User: A tyrosine sits among aspartates on one face of this target, an XRE family transcriptional regulator from Eubacteriales. How does a 68-residue minibinder meet that site?

Target sequence: MRIKDSKIGQKPTDELNQLLENMKPGELDEYLEENQEYIAGTDRSFYEYMKTVIRTKGIKLKDLYQFAGFSESFGSQLLYHTKHTTDRDMIIRLCLGGHFTWDEMNRALKIYGFSELYAKDPRDACLIVQINNRIYDIYRINDELAKRDFDLLSAGE

Starting binder: HEPTPEEAQALIDEMSALIRRPNSPFSLATQKTFLKLKAAYLDSAGDPELNRRKRQELYDFIKEALAQ

In silico complex, binder last:
């Protein structure tokens, strides 16, 4: 058995697409099982990705939840995906708490089943500029959103 | 009552602290209105007449929000 645990998203989308292109229906269950950590919307794939990125940041989970403006209970439920949210902003706030880059946040959003931060969306562009300038403070970001009459980042539970 | 800059700042600080609580008493719409009014007040510093009007609007909004 060969295990390469060297990089986040070690099978890019193009590689997975190639596997699917030649796949017979009877092989699907094996594909889903073997690639579960890359499959969007699964509890395991989201938690494993977030855990990997957070480890590279050196941020304690307690501090991440505080930076995100979440209670430890609510933040933990989101991170471990024991509570599913339909609010994209909850995942954005979780990533801000972890000081994620634009690329890292987009990957988290996609794995969870949400749209990536998109440069042609004015609100998303505002978020992208903040992140690229290392501004992760929810309240500073909300100041900038409010100035432009954009919706604030949703509050946690 | 016409608020002084000091009185307005005190209410800004109080409302900001309450917004930062995990169980903030204010809806996102209320928070957005507060932040817009705060920005307008701070941005008007170079125009004393406008600044007084924006300070009054912000003060009244925060007083009403805190009364709930």
């Amino acid at each position: 058995m060969r295990i390469k645990d060297s990089k986040i998203g070690q099978k890019p989308t193009d590689e997975l697409n190639q596997l699917l292109e030649n796949m017979k229906p009877g092989e699907l269950d094996e594909y889903l099982e073997e690639n579960q950590e890359y499959i969007a919307g699964t509890d395991r794939s989201f938690y494993e990705y977030m855990k990997t990125v957070i480890r590279t940041k050196g941020i304690k989970l307690k501090d991440l939840y505080q930076f995100a403006g979440f209670s430890e209970s609510f933040g933990s439920q989101l991170l471990y995906h024991t509570k599913h949210t339909t609010d994209r902003d909850m995942i954005i706030r979780l990533c801000l708490g972890g000081h994620f880059t634009w690329d890292e946040m987009n990957r988290a959003l996609k794995i969870y089943g949400f749209s990536e931060l998109y440069a042609k969306d004015p609100r998303d562009a505002c978020l992208i500029v903040q992140i690229n300038n290392r501004i992760y403070d929810i309240y500073r970001i909300n100041d900038e959103l409010a100035k432009r009459d954009f919706d604030l980042l949703s509050a946690g539970e | 009552h016409e608020p002084t800059p000091e009185e307005a700042q005190a209410l800004i600080d109080e409302m900001s602290a309450l917004i930062r609580r995990p169980n903030s008493p204010f809806s996102l719409a209320t928070q957005k209105t507060f932040l817009k009014l705060k920005a307008a007040y701070l941005d008007s510093a170079g125009d004393p007449e406008l600044n007084r009007r924006k300070r009054q609007e912000l003060y009244d909004f925060i007083k009403e929000a805190l009364a709930q």

Reply: The tyrosine is target Y139, and R20 on binder helix 1 rests against it. Helix 2 supplies the other main contacts. Binder L35 lies against target N142, D143, A146 and L152, while binder K32, K36 and K38 form salt bridges with nearby aspartates. Every gain, loss or unchanged result here is a computed estimate rather than a measurement, as is every structure. Each mutant is compared with the parent, the best design up to that point.

User: What happens with Q to V at position 31 and K to H at position 38, both on binder helix 2?

Reply: The mutant ranks worse. In the parent, Q31 only grazes target L152, while K38 pairs with target D143. Histidine is shorter and mostly uncharged, so it may not sustain that salt bridge. However, the mutant has no reliable predicted placement, and the mutations' effects cannot be separated.

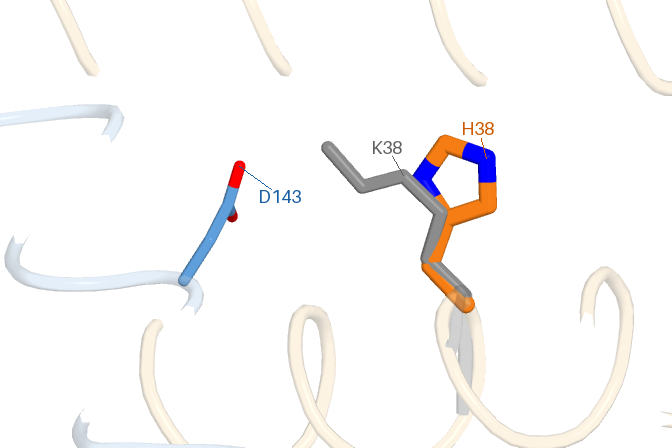
K to H at position 38 is overlaid on the parent's pose near target D143, with the old side chain gray, the new one orange and target residues blue. Each close-up shows one of several predicted models, with close polar atoms joined by dashes; the text follows the consensus of the predictions, so the two can differ.

User: How about L to K at position 28 with K to R at position 36, on the same helix?

Reply: That pair comes out behind in the prediction. The parent's L28 touches target S154, and its K36 contacts target A146 and pairs with D149. Arginine keeps the positive charge in a different shape, while lysine adds a charge at position 28. The modelled complex is too uncertain to show which matters.

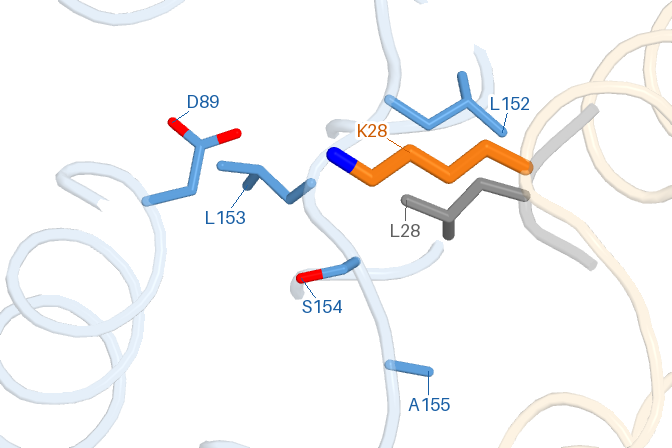
L to K at position 28 is shown with target D89 and L152 through A155.

User: And on helix 3, I to L at position 62 with K to E at position 63?

Reply: The ranking is essentially unchanged, and the parent stays. Neither position keeps a contact with the target before or after mutation, which probably explains why even a charge reversal is tolerated.

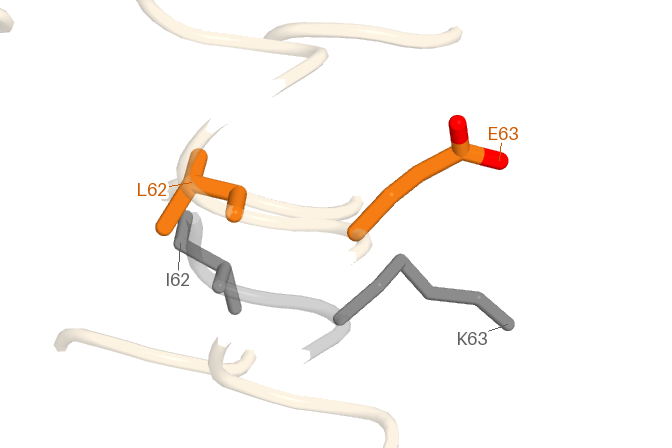
I to L at position 62 and K to E at position 63 are shown, with no target residue close enough to draw.

User: What about K to L at position 32 and K to L at position 38?

Reply: Together they are predicted to destabilize the complex. The parent's K32 forms salt bridges with target D149 and D151, hydrogen bonds to the D149 backbone and leans on L152. Leucine can replace neither those polar interactions nor the bridge from binder K38 to target D143. That is a plausible cause, though the mutant's position on the target is unresolved.

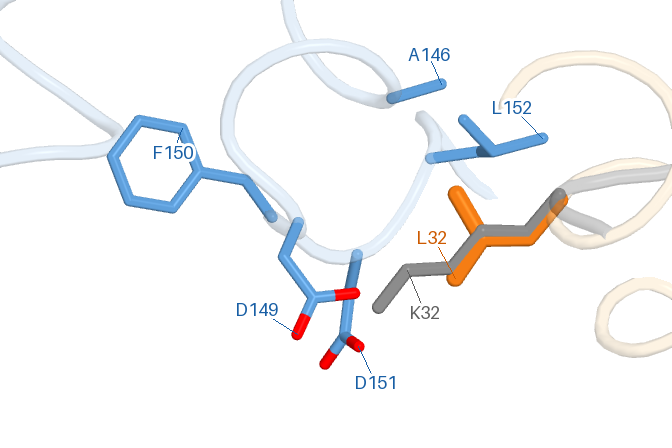
K to L at position 32 is overlaid on the parent's pose beside target A146 and D149 through L152.

User: What does L to Y at position 28 do?

Reply: It gives a predicted loss. Leucine sits against S154 in a target loop, where a larger, rigid ring may fit poorly. No dependable arrangement emerges for the mutant, so its contacts are unknown.

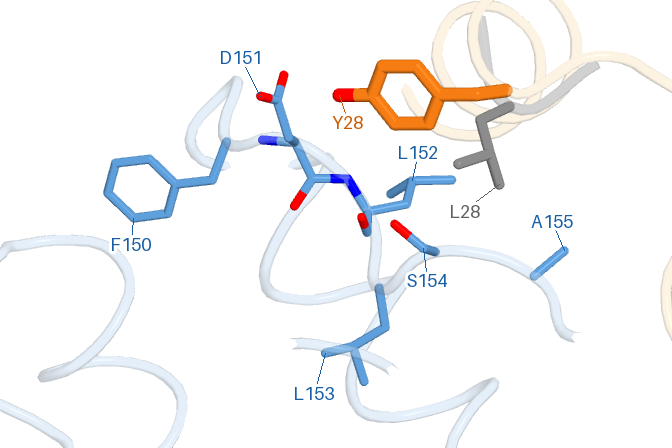
L to Y at position 28 is overlaid on the parent's pose beside target F150 through A155.

User: And S to A at position 16, on helix 1?

Reply: This mutant ranks far better and becomes the parent. Serine has no persistent target contact, whereas alanine rests against target Y139. Binder F34 and L35 also gain contact with that tyrosine, and binder R20 gains a salt bridge to target D137, although binder K32 loses its bridge to D151. Removing the hydroxyl probably gives the ring a better nonpolar surface to settle against, and alanine may also steady the helix.

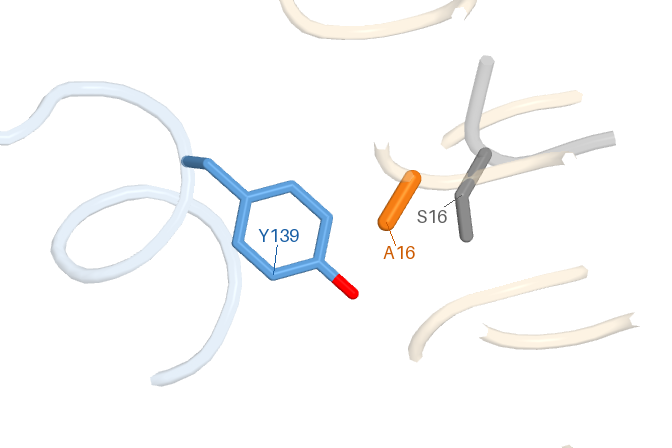
S to A at position 16 is shown beside target Y139.

User: What about P to V at position 22, in a binder loop, with A to S at position 39, on helix 2?

Reply: The pair is a predicted gain, and both mutations join A16 in the new parent. Proline touches target F70, while valine extends that contact to G69 and S71. Position 39 meets target K147 with either side chain, and a hydrogen bond from binder K38 to target Y139 disappears. Broader loop contact could explain the gain, but neither mutation is tested alone.

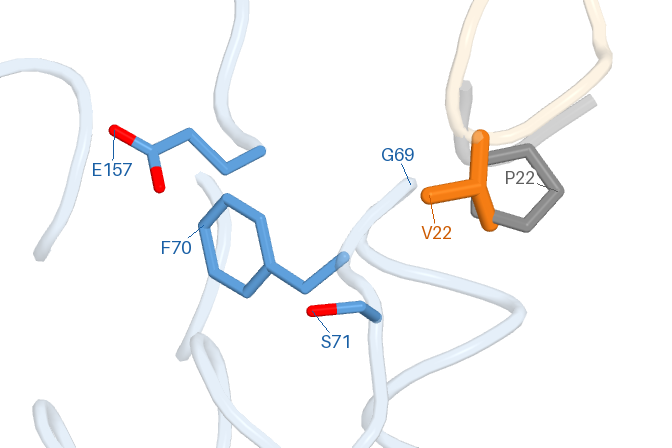
P to V at position 22 is shown with target G69, F70, S71 and E157.

User: How does F to L at position 34, on helix 2, fare?

Reply: It ranks worse. Phenylalanine lies against target Y139, but leucine makes no lasting contact with the target, probably because it lacks the ring's reach and flat surface. Binder L28 picks up a contact with target L152, apparently without making up the difference.

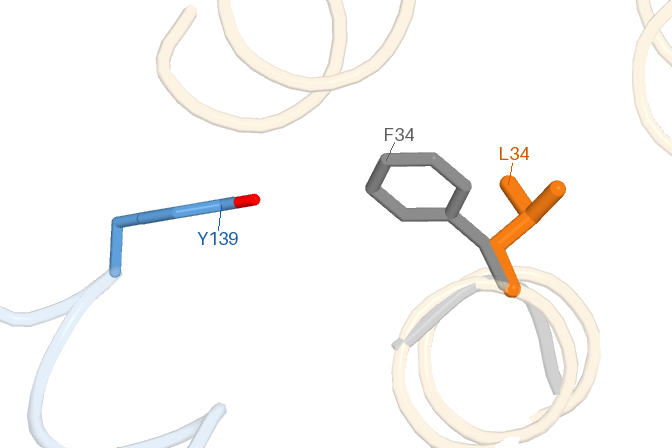
F to L at position 34 is shown beside target Y139.

User: What about K to H at position 38 by itself?

Reply: The prediction puts it behind the parent. The salt bridge to target D143 goes, and histidine finds no stable partner in its place. Binder F34 also loses contact with target Y139. This suggests that lysine's length and charge both satisfy the aspartate and help hold the neighboring packing together.

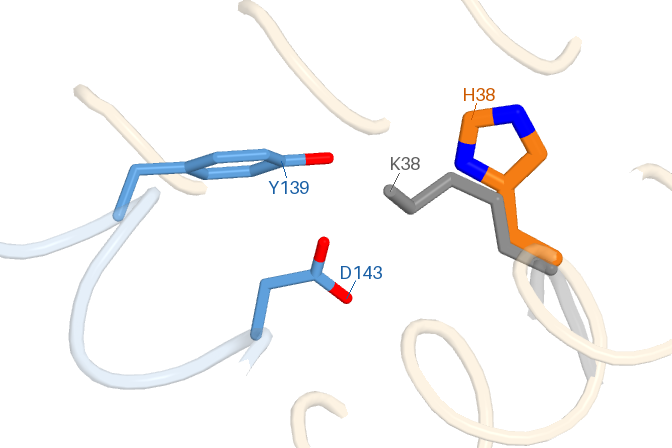
K to H at position 38 is shown with target Y139 and D143.

User: And R to L at position 20, on helix 1?

Reply: That is a large predicted loss. Arginine lies against target Y139 while forming a salt bridge with target D137. Leucine offers nonpolar surface but neither the charge nor the reach. This likely matters, although the mutant cannot be placed reliably enough to check.

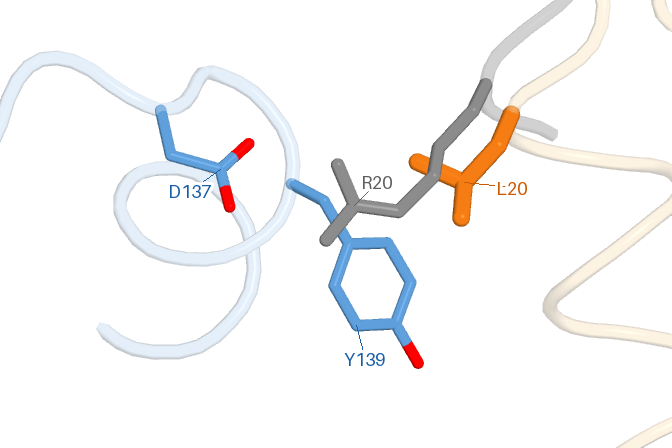
R to L at position 20 is shown with target D137 and Y139.

User: What follows from A to I at position 16 with K to M at position 32?

Reply: They are predicted to destabilize the complex greatly. Isoleucine still touches target Y139, but binder I19 and F34 no longer do, perhaps because its bulk holds the ring away. In this parent, K32 bridges to target D149 and D151 and hydrogen bonds to the backbone of D149 and F150. Methionine offers only packing against target A146 and L152, and binder K36 loses its contact with A146. Either mutation, or both, could be responsible.

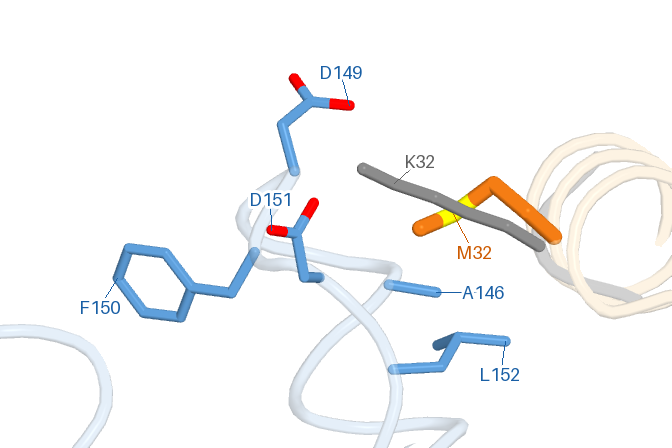
K to M at position 32 is shown with target A146 and D149 through L152.

User: How about F to Y at position 34?

Reply: It ranks far worse. The mutation adds only a hydroxyl to the ring that meets target Y139. That group might crowd the interface or be buried without a partner, but there is no trustworthy model of this complex to settle the question.

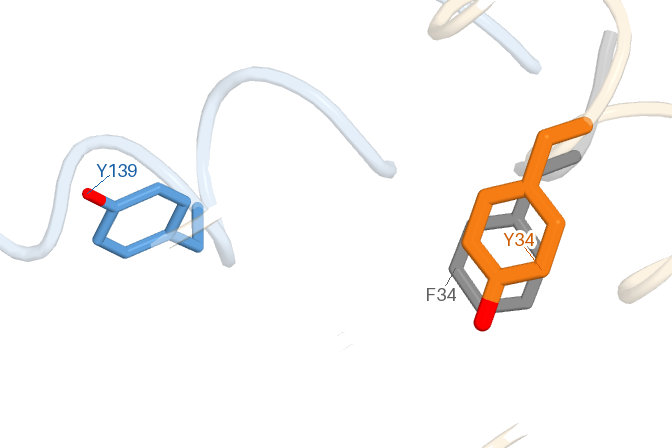
F to Y at position 34 is shown beside target Y139.

User: What does L to W at position 28 do?

Reply: It comes out far behind in the prediction. Where leucine touches target S154, tryptophan spreads across L152 through A155, and binder K38 gains a hydrogen bond to target Y139. Yet binder K32 loses its packing and backbone hydrogen bond with target D149, and binder V22 loses target G69. The large ring may shift the binder, gaining local contact at the expense of more useful interactions.

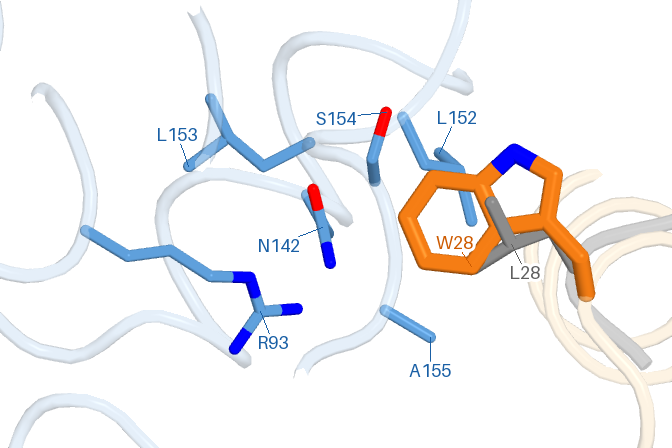
L to W at position 28 is shown with target R93, N142 and L152 through A155.

User: And L to T at position 28?

Reply: The predicted effect is about neutral, so the parent keeps leucine. Threonine touches target A155 instead of S154. A smaller, partly polar side chain seems acceptable here, suggesting that leucine's particular contact is not essential.

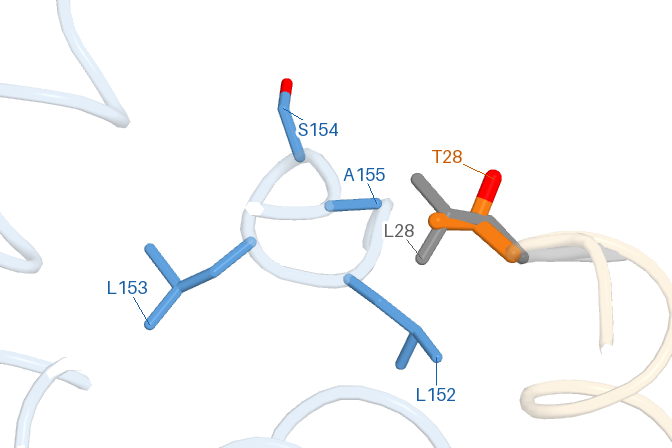
L to T at position 28 is shown with target L152 through A155.

User: What about L to I at position 28 together with F to Y at position 34?

Reply: The result is a large predicted loss. The parent's L28 and F34 meet target S154 and Y139 respectively, but the placement of their replacements is uncertain. Tyrosine at position 34 already ranks far worse alone, so this mutant says little about isoleucine.

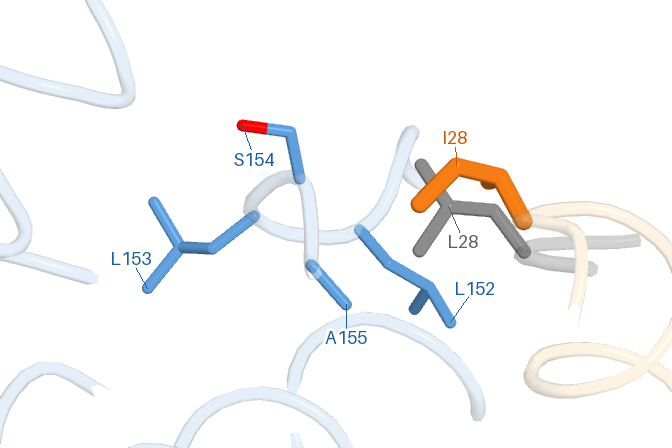
L to I at position 28 is shown with target L152 through A155.

User: How does L to Y at position 28 fare in the current parent?

Reply: It ranks far worse. Tyrosine contacts target L152 instead of S154, and binder K32 loses its hydrogen bond to the target D149 backbone. Tryptophan costs the same bond, which supports the inference that large rings here disturb K32, a helical turn away.

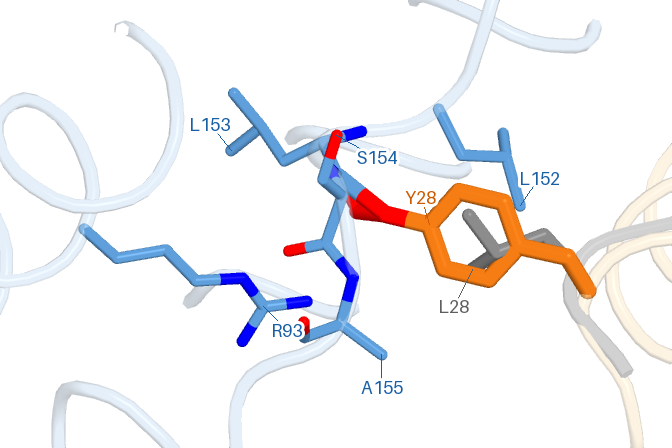
L to Y at position 28 is shown with target R93 and L152 through A155.

User: Which design is best overall?

Reply: It is the one carrying S to A at position 16, P to V at position 22 and A to S at position 39. It ranks far better than the start, and its interface is predicted with confidence.

Final binder: HEPTPEEAQALIDEMAALIRRVNSPFSLATQKTFLKLKSAYLDSAGDPELNRRKRQELYDFIKEALAQ

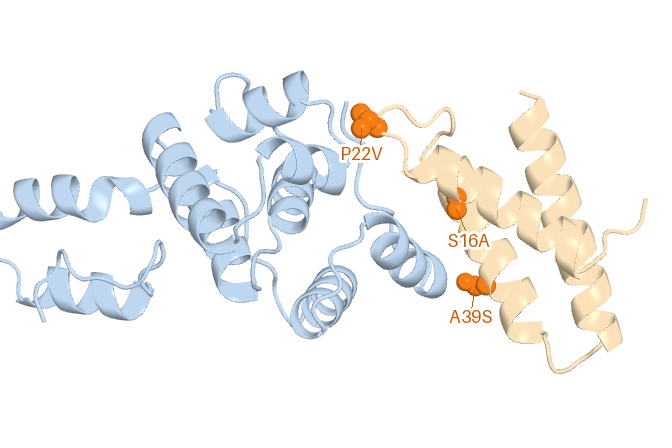
The whole final complex has the target in pale blue and the binder in pale orange, with side chains that differ from the start as orange spheres.

User: So what does this target want from a binder?

Reply: The predictions favor close packing around target Y139 by binder A16, I19, R20, F34 and L35. Position 16 does best with small, nonpolar alanine, and position 34 with phenylalanine rather than leucine or tyrosine. They also favor long, positive side chains facing the target's aspartates: R20 for D137, K38 for D143, K36 for D149, and K32 for D149 and D151. The evidence is clearest for R20 and K38, since K32 and K36 change only in double mutants.

Binder V22, against the target's F70 loop, and S39, beside target K147, are favored as a pair. Position 28 accepts leucine or threonine. The predictions argue against large aromatic rings there, against giving up the salt bridges, and against loosening the packing around target Y139.